# An antibody Fv against a response regulatory domain

Target, a response regulatory domain-containing protein: MSQNKERPVVFVVEDGDGTRQLSCLVLESYGFTCRSAGSVEEALTLIDSDPRVDVLFSDIHFPGGLTGVDLALKTAYAPYNLPVLLTSGLAVEYVEEILPDGVAFLEKPYTPEQLLTAIRSVMAKRRVLATPGV

Starting antibody Fv: VH: QVQLVQSGAEVKKPGASVKVSCKASGYTSTFYFVHWVRQAPGQGLEWMGYIFVNTGKSKYAQNFQDRVTMTRDTSISTAYMELSRLRSDDTAVYYCARSDVKGDDPHIKYWGQGTTVTVSS VL: DIVMSQSPSSLSASVGDRVTITCKSSQSLYEENQQKNFLAWYQQKPGKSPKLLIYWADKLQSGVPDRFSGSGSGTDFTLTISSLQPEDFATYYCQQNLKKFTFGQGTKLEIK

In silico complex, binder last:
């Protein structure tokens, strides 16, 4: 039985309005709370004002300036230390050079079940490393 | 508007090393690959490897793996390729080239002017 | 590693001719998840850097004349010049970029 009051928060960063809303609906149906932004710049502003985020899930590419890799570089390490999952249609062979160390990747296209598995995997790795019991 | 300008021609002896630079000019981000491609006299294009400028991570062609090092300095928008233990068959024109990752497109769109490296005893 | 083979190695043609150059890869370049062929075509004139003509096998790069076209899928690809112009005499290379980057050996197009 999962706790309703302490639902993990997934922050979705996706420039497509429809795709962003669909991702949130899927995540909420699996017991997450979804927060979202349409750009990296917006995401950083929202996270700074309200830091309740358990996982950051972002596309790599956006129109304009900052990328999902820039977002990961700013959030995956101190002081944020957020678990980050990036997604892209890039061929897997290029992804190793593009991803910052410790950042997870989900290749497009993916199913709702693949998204859920990836999110839980990213959370489990950070929770194990950061769970001192105190 | 993106331009890649390479360092000048080099003459080296066998066993030496060469380091070629590639400066991106104009408005640029760091979210791109710089490739190094060489062309021996009368021969085709040979891909040597790439570096992702943002992270500094690289991947090399197998036959260069032990002799090539690719680096960059983002503060001056410059990438470097160093080839060690030079042999006479390393005589070639060395190109830097850029592919952007925008739109998940890995294709090389921009090329430097080339740097002639001559290795002779 | 993916091996790229071009045919012919050279050819002679006249201004106005239709020209085709073929390229074959040792394994498929079609990526099903992205539904794209990871193949590009480049033009190189003597003493000059290569120039991108075609990417994703059939998409024309901005600024390239529409007499150039690419076709094919999987392992077999073709570059076509529909009406050869004086400035088209050059060496042409195909390139795969699915797994690392590999060029074909080149096709030299000469004026007859």

Antibody residues carry the prefix H: (heavy chain) or L: (light chain), and target residues have none. Numbering is sequential along each chain.

The site centred on a helix bearing Tyr94, Ile98 and the acidic Glu93, Glu96 and Glu97, followed by a loop containing Asp101. The heavy chain also reached Ile60, His61, Thr67 and Val69, while the light chain lay near Gly89 and Glu107. All structures and outcomes were computed, not measured, with binding changes reflecting how a structure predictor rated each variant's interface.

## Around Gly89 and Tyr94

The first design combined L:Gln34 to Leu in CDR-L1 with L:Asn97 to Glu in CDR-L3. The glutamine had rested against Gly89 and hydrogen-bonded to its backbone, while the asparagine's backbone had bonded to Tyr94. The pair was disfavored by the calculation relative to the start. No reliable pose emerged, so the loss could not be traced to either mutation.

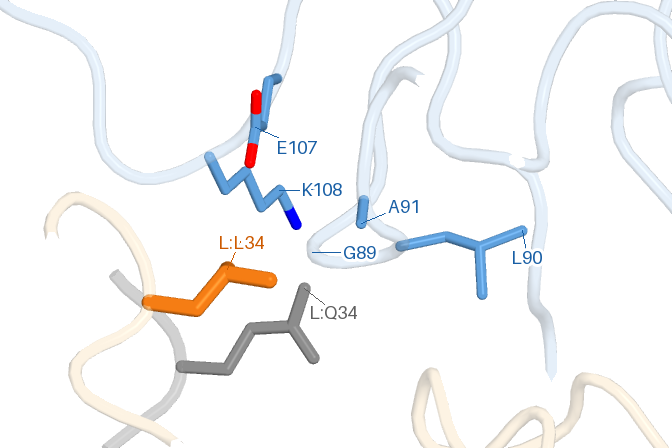
L:Gln34 to Leu near Gly89, Leu90 and Ala91, with the old side chain gray, the new one orange and target residues blue. In every panel, a dashed line is a polar contact in that particular model; only those that persist from model to model count as bonds in the text.

H:Pro106 to Val changed a CDR-H3 residue that lay against Tyr94. It was predicted to boost binding greatly, and this became the best design so far. Valine touched the same tyrosine, while H:Val101 and H:Asp104 lost their hydrogen bonds to His61. Removing proline may have let the loop settle differently, but the contacts did not explain the gain.

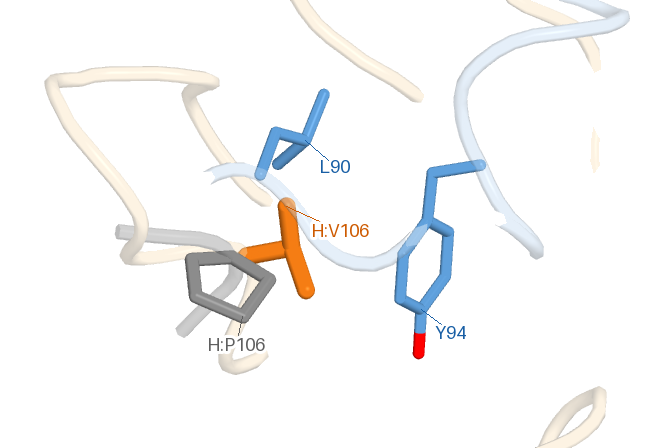
H:Pro106 to Val beside Leu90 and Tyr94.

## The heavy chain around Glu97

Two CDR-H2 mutations came together, H:Tyr50 to His and H:Asn54 to Leu. The tyrosine had contacted Tyr94 and Glu97, hydrogen-bonding to the latter, and the asparagine had only grazed Val69 and Leu73. The calculation favored the pair, and both were carried forward. Histidine kept only a contact with Glu97, leucine settled against Val69 and Leu73, and L:Asn97 gained a further hydrogen bond to Tyr94. Covering two aliphatic side chains with a third was a plausible benefit, although neither mutation was tested alone.

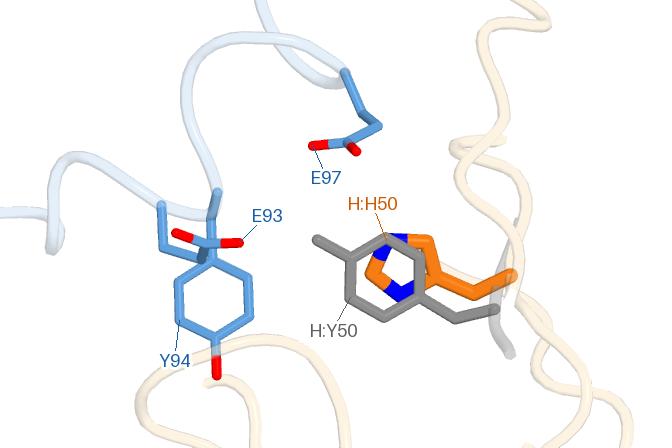
H:Tyr50 to His with Glu93, Tyr94 and Glu97.

H:Phe33 to Leu replaced a CDR-H1 ring that spanned Tyr94, Glu97 and Ile98. Predicted binding diminished sharply against the best design so far. Leucine merely brushed Glu97, which suggested that hydrophobicity alone was insufficient and that the ring's breadth was needed to cover this face of the helix.

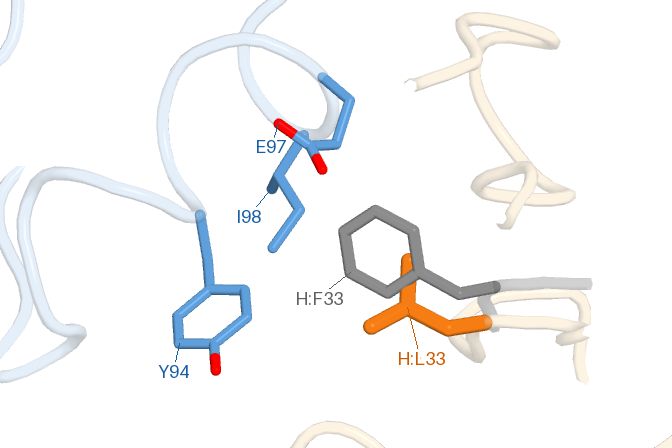
H:Phe33 to Leu facing Tyr94, Glu97 and Ile98.

In CDR-H2, H:Thr55 to Asp altered a residue hydrogen-bonded to the backbone of Glu97. This design was strongly disfavored by the calculation. Aspartate made only glancing contact with Glu97 and Ile98, and nearby H:Phe52 lost its contact with Glu97. A hydroxyl can donate a hydrogen bond to a backbone carbonyl and a carboxylate cannot, so the mutation probably removed a useful donor while adding negative charge beside an acidic surface.

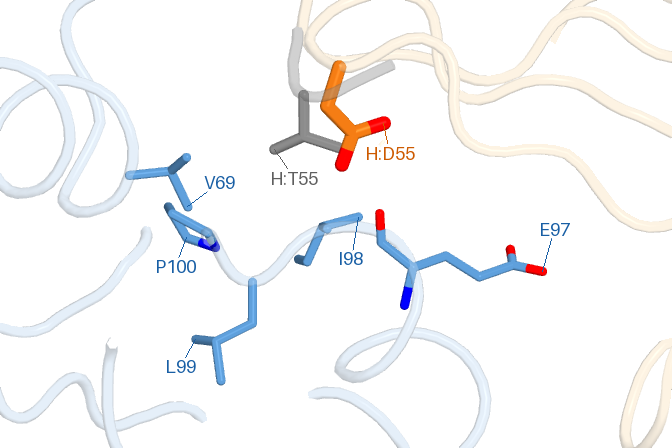
H:Thr55 to Asp near Glu97, Ile98 and Leu99.

## The loops flanking the helix

The next design paired H:Asp104 to Leu in CDR-H3 with L:Gln34 to Ile. In the best design so far, the aspartate scarcely reached Gly89 and Leu90, and the glutamine bonded to the Gly89 backbone. Together the mutations were predicted to diminish binding. Leucine now lay against Gly89 and Leu90, but isoleucine only skimmed Gly89, and L:Asn97 lost its added bond to Tyr94. The new nonpolar contact apparently did not repay the other changes, though each mutation's share remained unknown.

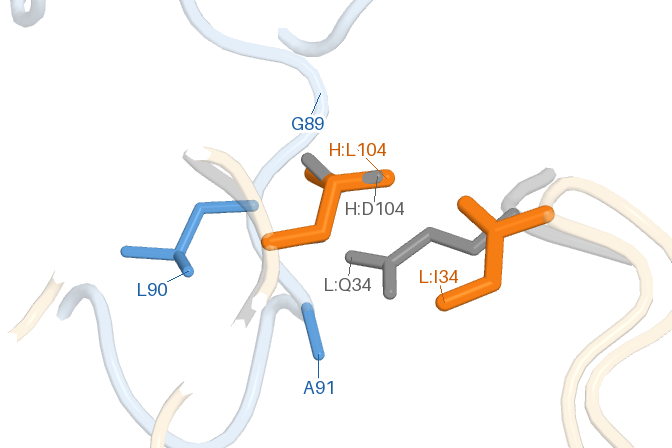
H:Asp104 to Leu and L:Gln34 to Ile around Gly89, Leu90 and Ala91.

H:Lys57 to Arg kept the charge of a CDR-H2 residue that touched Glu97, bonded to the Leu99 backbone and formed a salt bridge with Asp101. The calculation disfavored the exchange. Arginine retained all these interactions, and added contact with Pro100 and a hydrogen bond to the Glu96 backbone. The contacts therefore gave no reason for the decline, and having more of them did not ensure a better prediction.

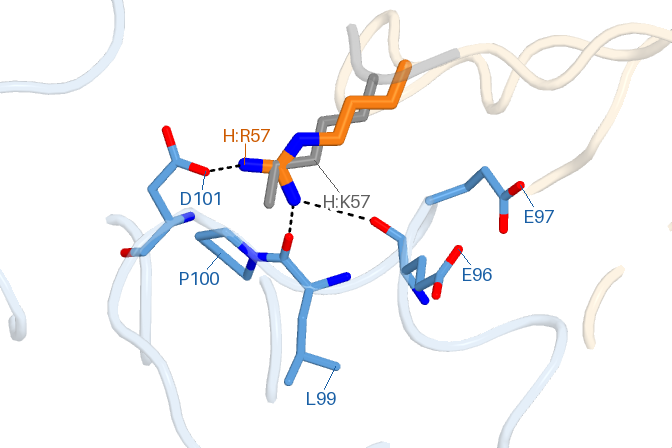
H:Lys57 to Arg among Glu96, Glu97, Leu99, Pro100 and Asp101.

## The surfaces at Tyr94 and Val69

H:Val106 to Pro restored the starting residue where valine had been touching Tyr94. Predicted binding was essentially unchanged, and valine stayed. Proline also met Tyr94, and H:Asp104 regained hydrogen bonds to His61 and Ser88, while H:Gly103 lost its bond to His61 and H:Val101 its contact with Ile98. Valine's earlier advantage thus seemed to depend on context, since the two CDR-H2 mutations had arrived in between.

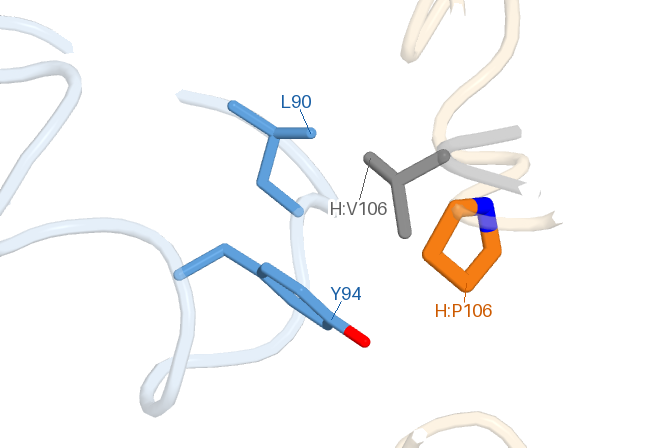
H:Val106 to Pro beside Leu90 and Tyr94.

H:Ser29 to Phe in CDR-H1 was combined with H:Leu54 to Lys. The serine had made no lasting contact with the target, whereas the leucine had covered Val69 and Leu73. The calculation heavily disfavored this design. It yielded no dependable pose from which to read contacts. A charge on that nonpolar patch was a likely cost, but the bulky phenylalanine could also have disturbed its own loop.

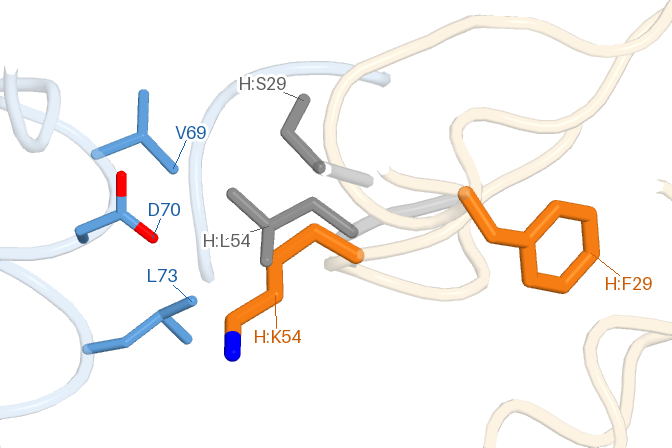
H:Leu54 to Lys and H:Ser29 to Phe, laid onto the earlier design's pose, with Val69, Asp70 and Leu73.

L:Phe101 to Tyr added a hydroxyl to a CDR-L3 ring resting on Tyr94. The calculation was indifferent, and phenylalanine was retained. The new ring made the same contact, and its hydroxyl appeared to find no partner on the target.

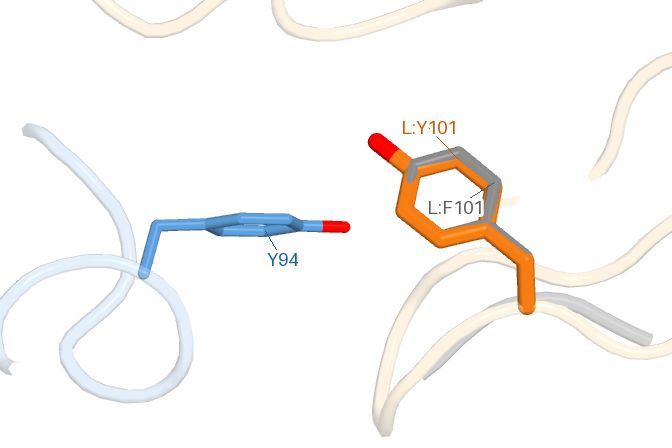
L:Phe101 to Tyr next to Tyr94.

## From the helix to Asp101

Another design joined H:Phe33 to Ala with H:Lys57 to Asn. The ring had covered Tyr94, Glu97 and Ile98, and the lysine had engaged Glu97, Leu99 and Asp101. Binding was predicted to diminish greatly. Alanine had no stable contact with the target, and asparagine bonded to the backbones of Glu97 and Leu99 but lacked the salt bridge to Asp101. The result agreed with the earlier cost of removing the ring, although the lost charge may have contributed too.

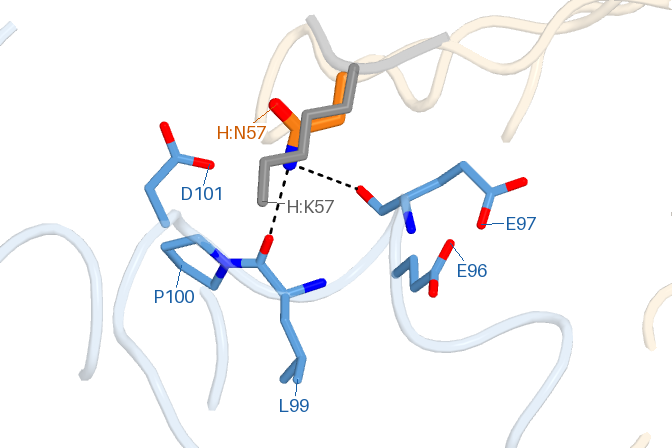
H:Lys57 to Asn near Glu97, Leu99 and Asp101.

## CDR-L1 beside Gly89 and Glu107

L:Gln34 to Thr shortened the side chain that bonded to the Gly89 backbone. The design was neither favored nor disfavored by the calculation, so glutamine remained. Threonine lost the bond and only lightly touched Gly89 and Ala91, implying that the bond contributed little.

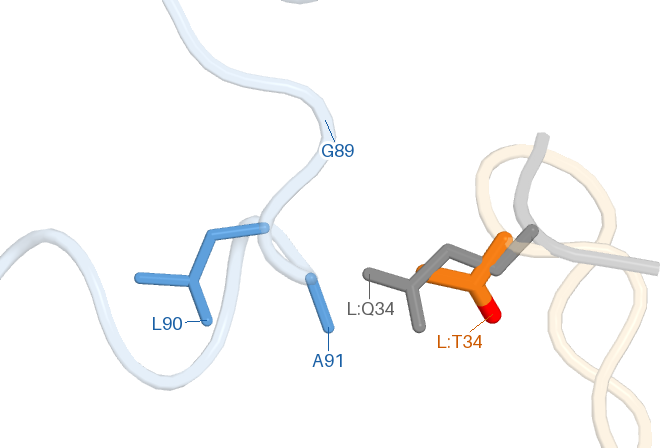
L:Gln34 to Thr with Gly89, Leu90 and Ala91.

L:Gln34 to Met replaced the same partner of Gly89 with a nonpolar side chain of similar length. Predicted binding again held level, and the mutation was not kept. Methionine grazed Gly89 and Ala91 without a hydrogen bond. This tolerance hinted that the earlier losses with leucine or isoleucine here owed something to the accompanying mutations, though neither residue was tried alone.

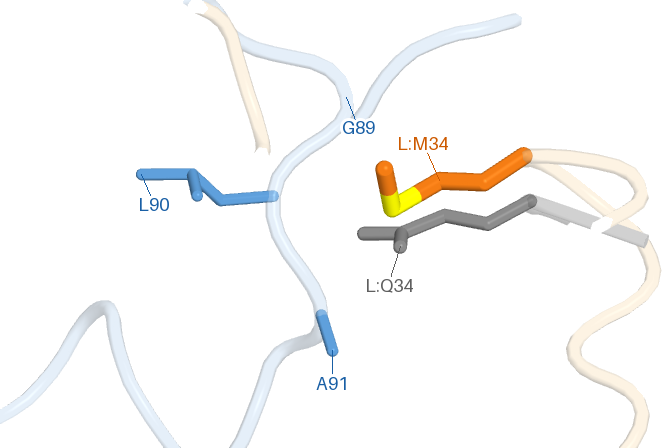
L:Gln34 to Met with Gly89, Leu90 and Ala91.

L:Glu31 to Tyr changed a residue whose carboxylate sat close to that of Glu107. The mutation was predicted to boost binding and was carried forward. Tyrosine lay against Ala91 and Glu107, hydrogen-bonding to Glu107 and to the Val92 backbone. It probably helped both by relieving repulsion and by turning the same target acid into a bonding partner.

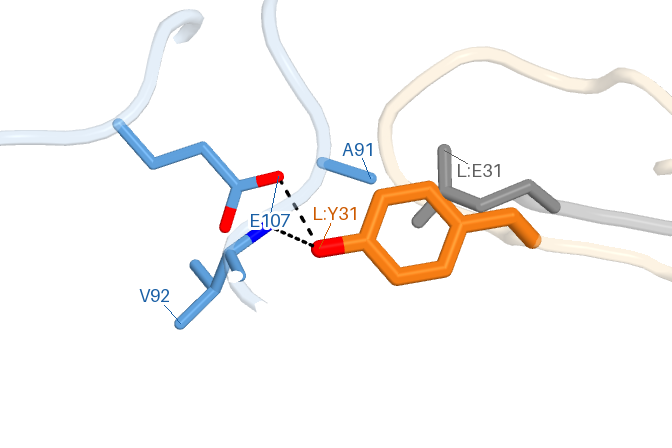
L:Glu31 to Tyr among Ala91, Val92 and Glu107.

## The Ile60 patch and the helix glutamates

H:Phe31 to Tyr in CDR-H1 accompanied H:Lys59 to Asn in CDR-H2. The phenylalanine had nestled among Ile60, His61, Thr67, Val69 and Ile98. The lysine had formed salt bridges with Glu93, Glu96 and Glu97 and bonded to the Glu93 backbone. The calculation strongly disfavored the pair. Tyrosine preserved the ring's contacts, whereas asparagine reached only Glu97, to which it hydrogen-bonded. The lost salt bridges were the more evident explanation, but a cost from burying the new hydroxyl could not be excluded.

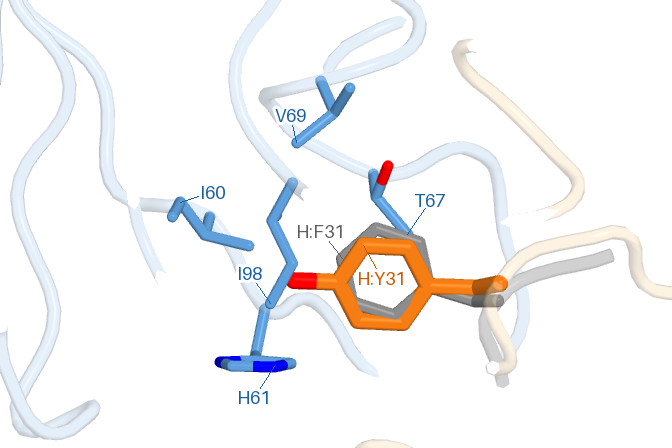
H:Phe31 to Tyr with Ile60, His61, Thr67, Val69 and Ile98.

## The interface as a whole

The best design overall carried H:Tyr50 to His, H:Asn54 to Leu, H:Pro106 to Val and L:Glu31 to Tyr. It was strongly favored over the start by the calculation, and its interface was modelled with confidence.

Its sequence: VH: QVQLVQSGAEVKKPGASVKVSCKASGYTSTFYFVHWVRQAPGQGLEWMGHIFVLTGKSKYAQNFQDRVTMTRDTSISTAYMELSRLRSDDTAVYYCARSDVKGDDVHIKYWGQGTTVTVSS VL: DIVMSQSPSSLSASVGDRVTITCKSSQSLYYENQQKNFLAWYQQKPGKSPKLLIYWADKLQSGVPDRFSGSGSGTDFTLTISSLQPEDFATYYCQQNLKKFTFGQGTKLEIK

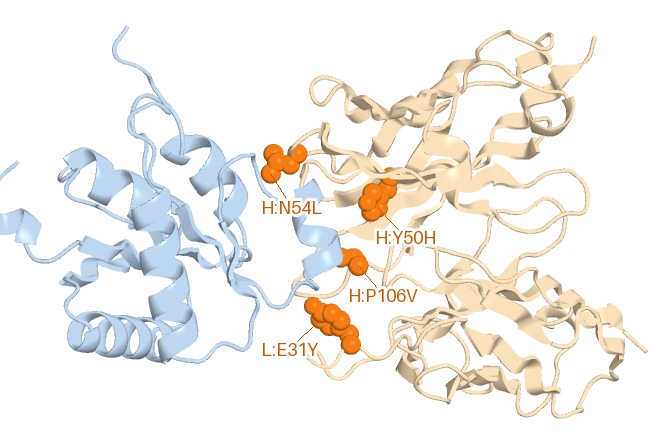
The whole final complex, with the target pale blue, the antibody pale orange and side chains that differ from the start as orange spheres.

The predictions favored a binder that covered the target's nonpolar patches and complemented its acids. Cover came from phenylalanine at H:33 across Tyr94, Glu97 and Ile98, phenylalanine at H:31 on the Ile60 patch, and leucine at H:54 on Val69 and Leu73. The acidic surface was best met by lysines at H:57 and H:59 and by neutral hydrogen-bond donors, threonine at H:55 for the Glu97 backbone and tyrosine at L:31 for Glu107.

There was latitude for threonine or methionine at L:34, tyrosine at L:101 and, once CDR-H2 had changed, proline at H:106. The predictions argued against shrinking H:Phe33, placing acids at H:55 or L:31, and exchanging H:Lys57 even for arginine. On the less direct evidence of paired mutations, they also discouraged adding charge at H:54 or removing it at H:59.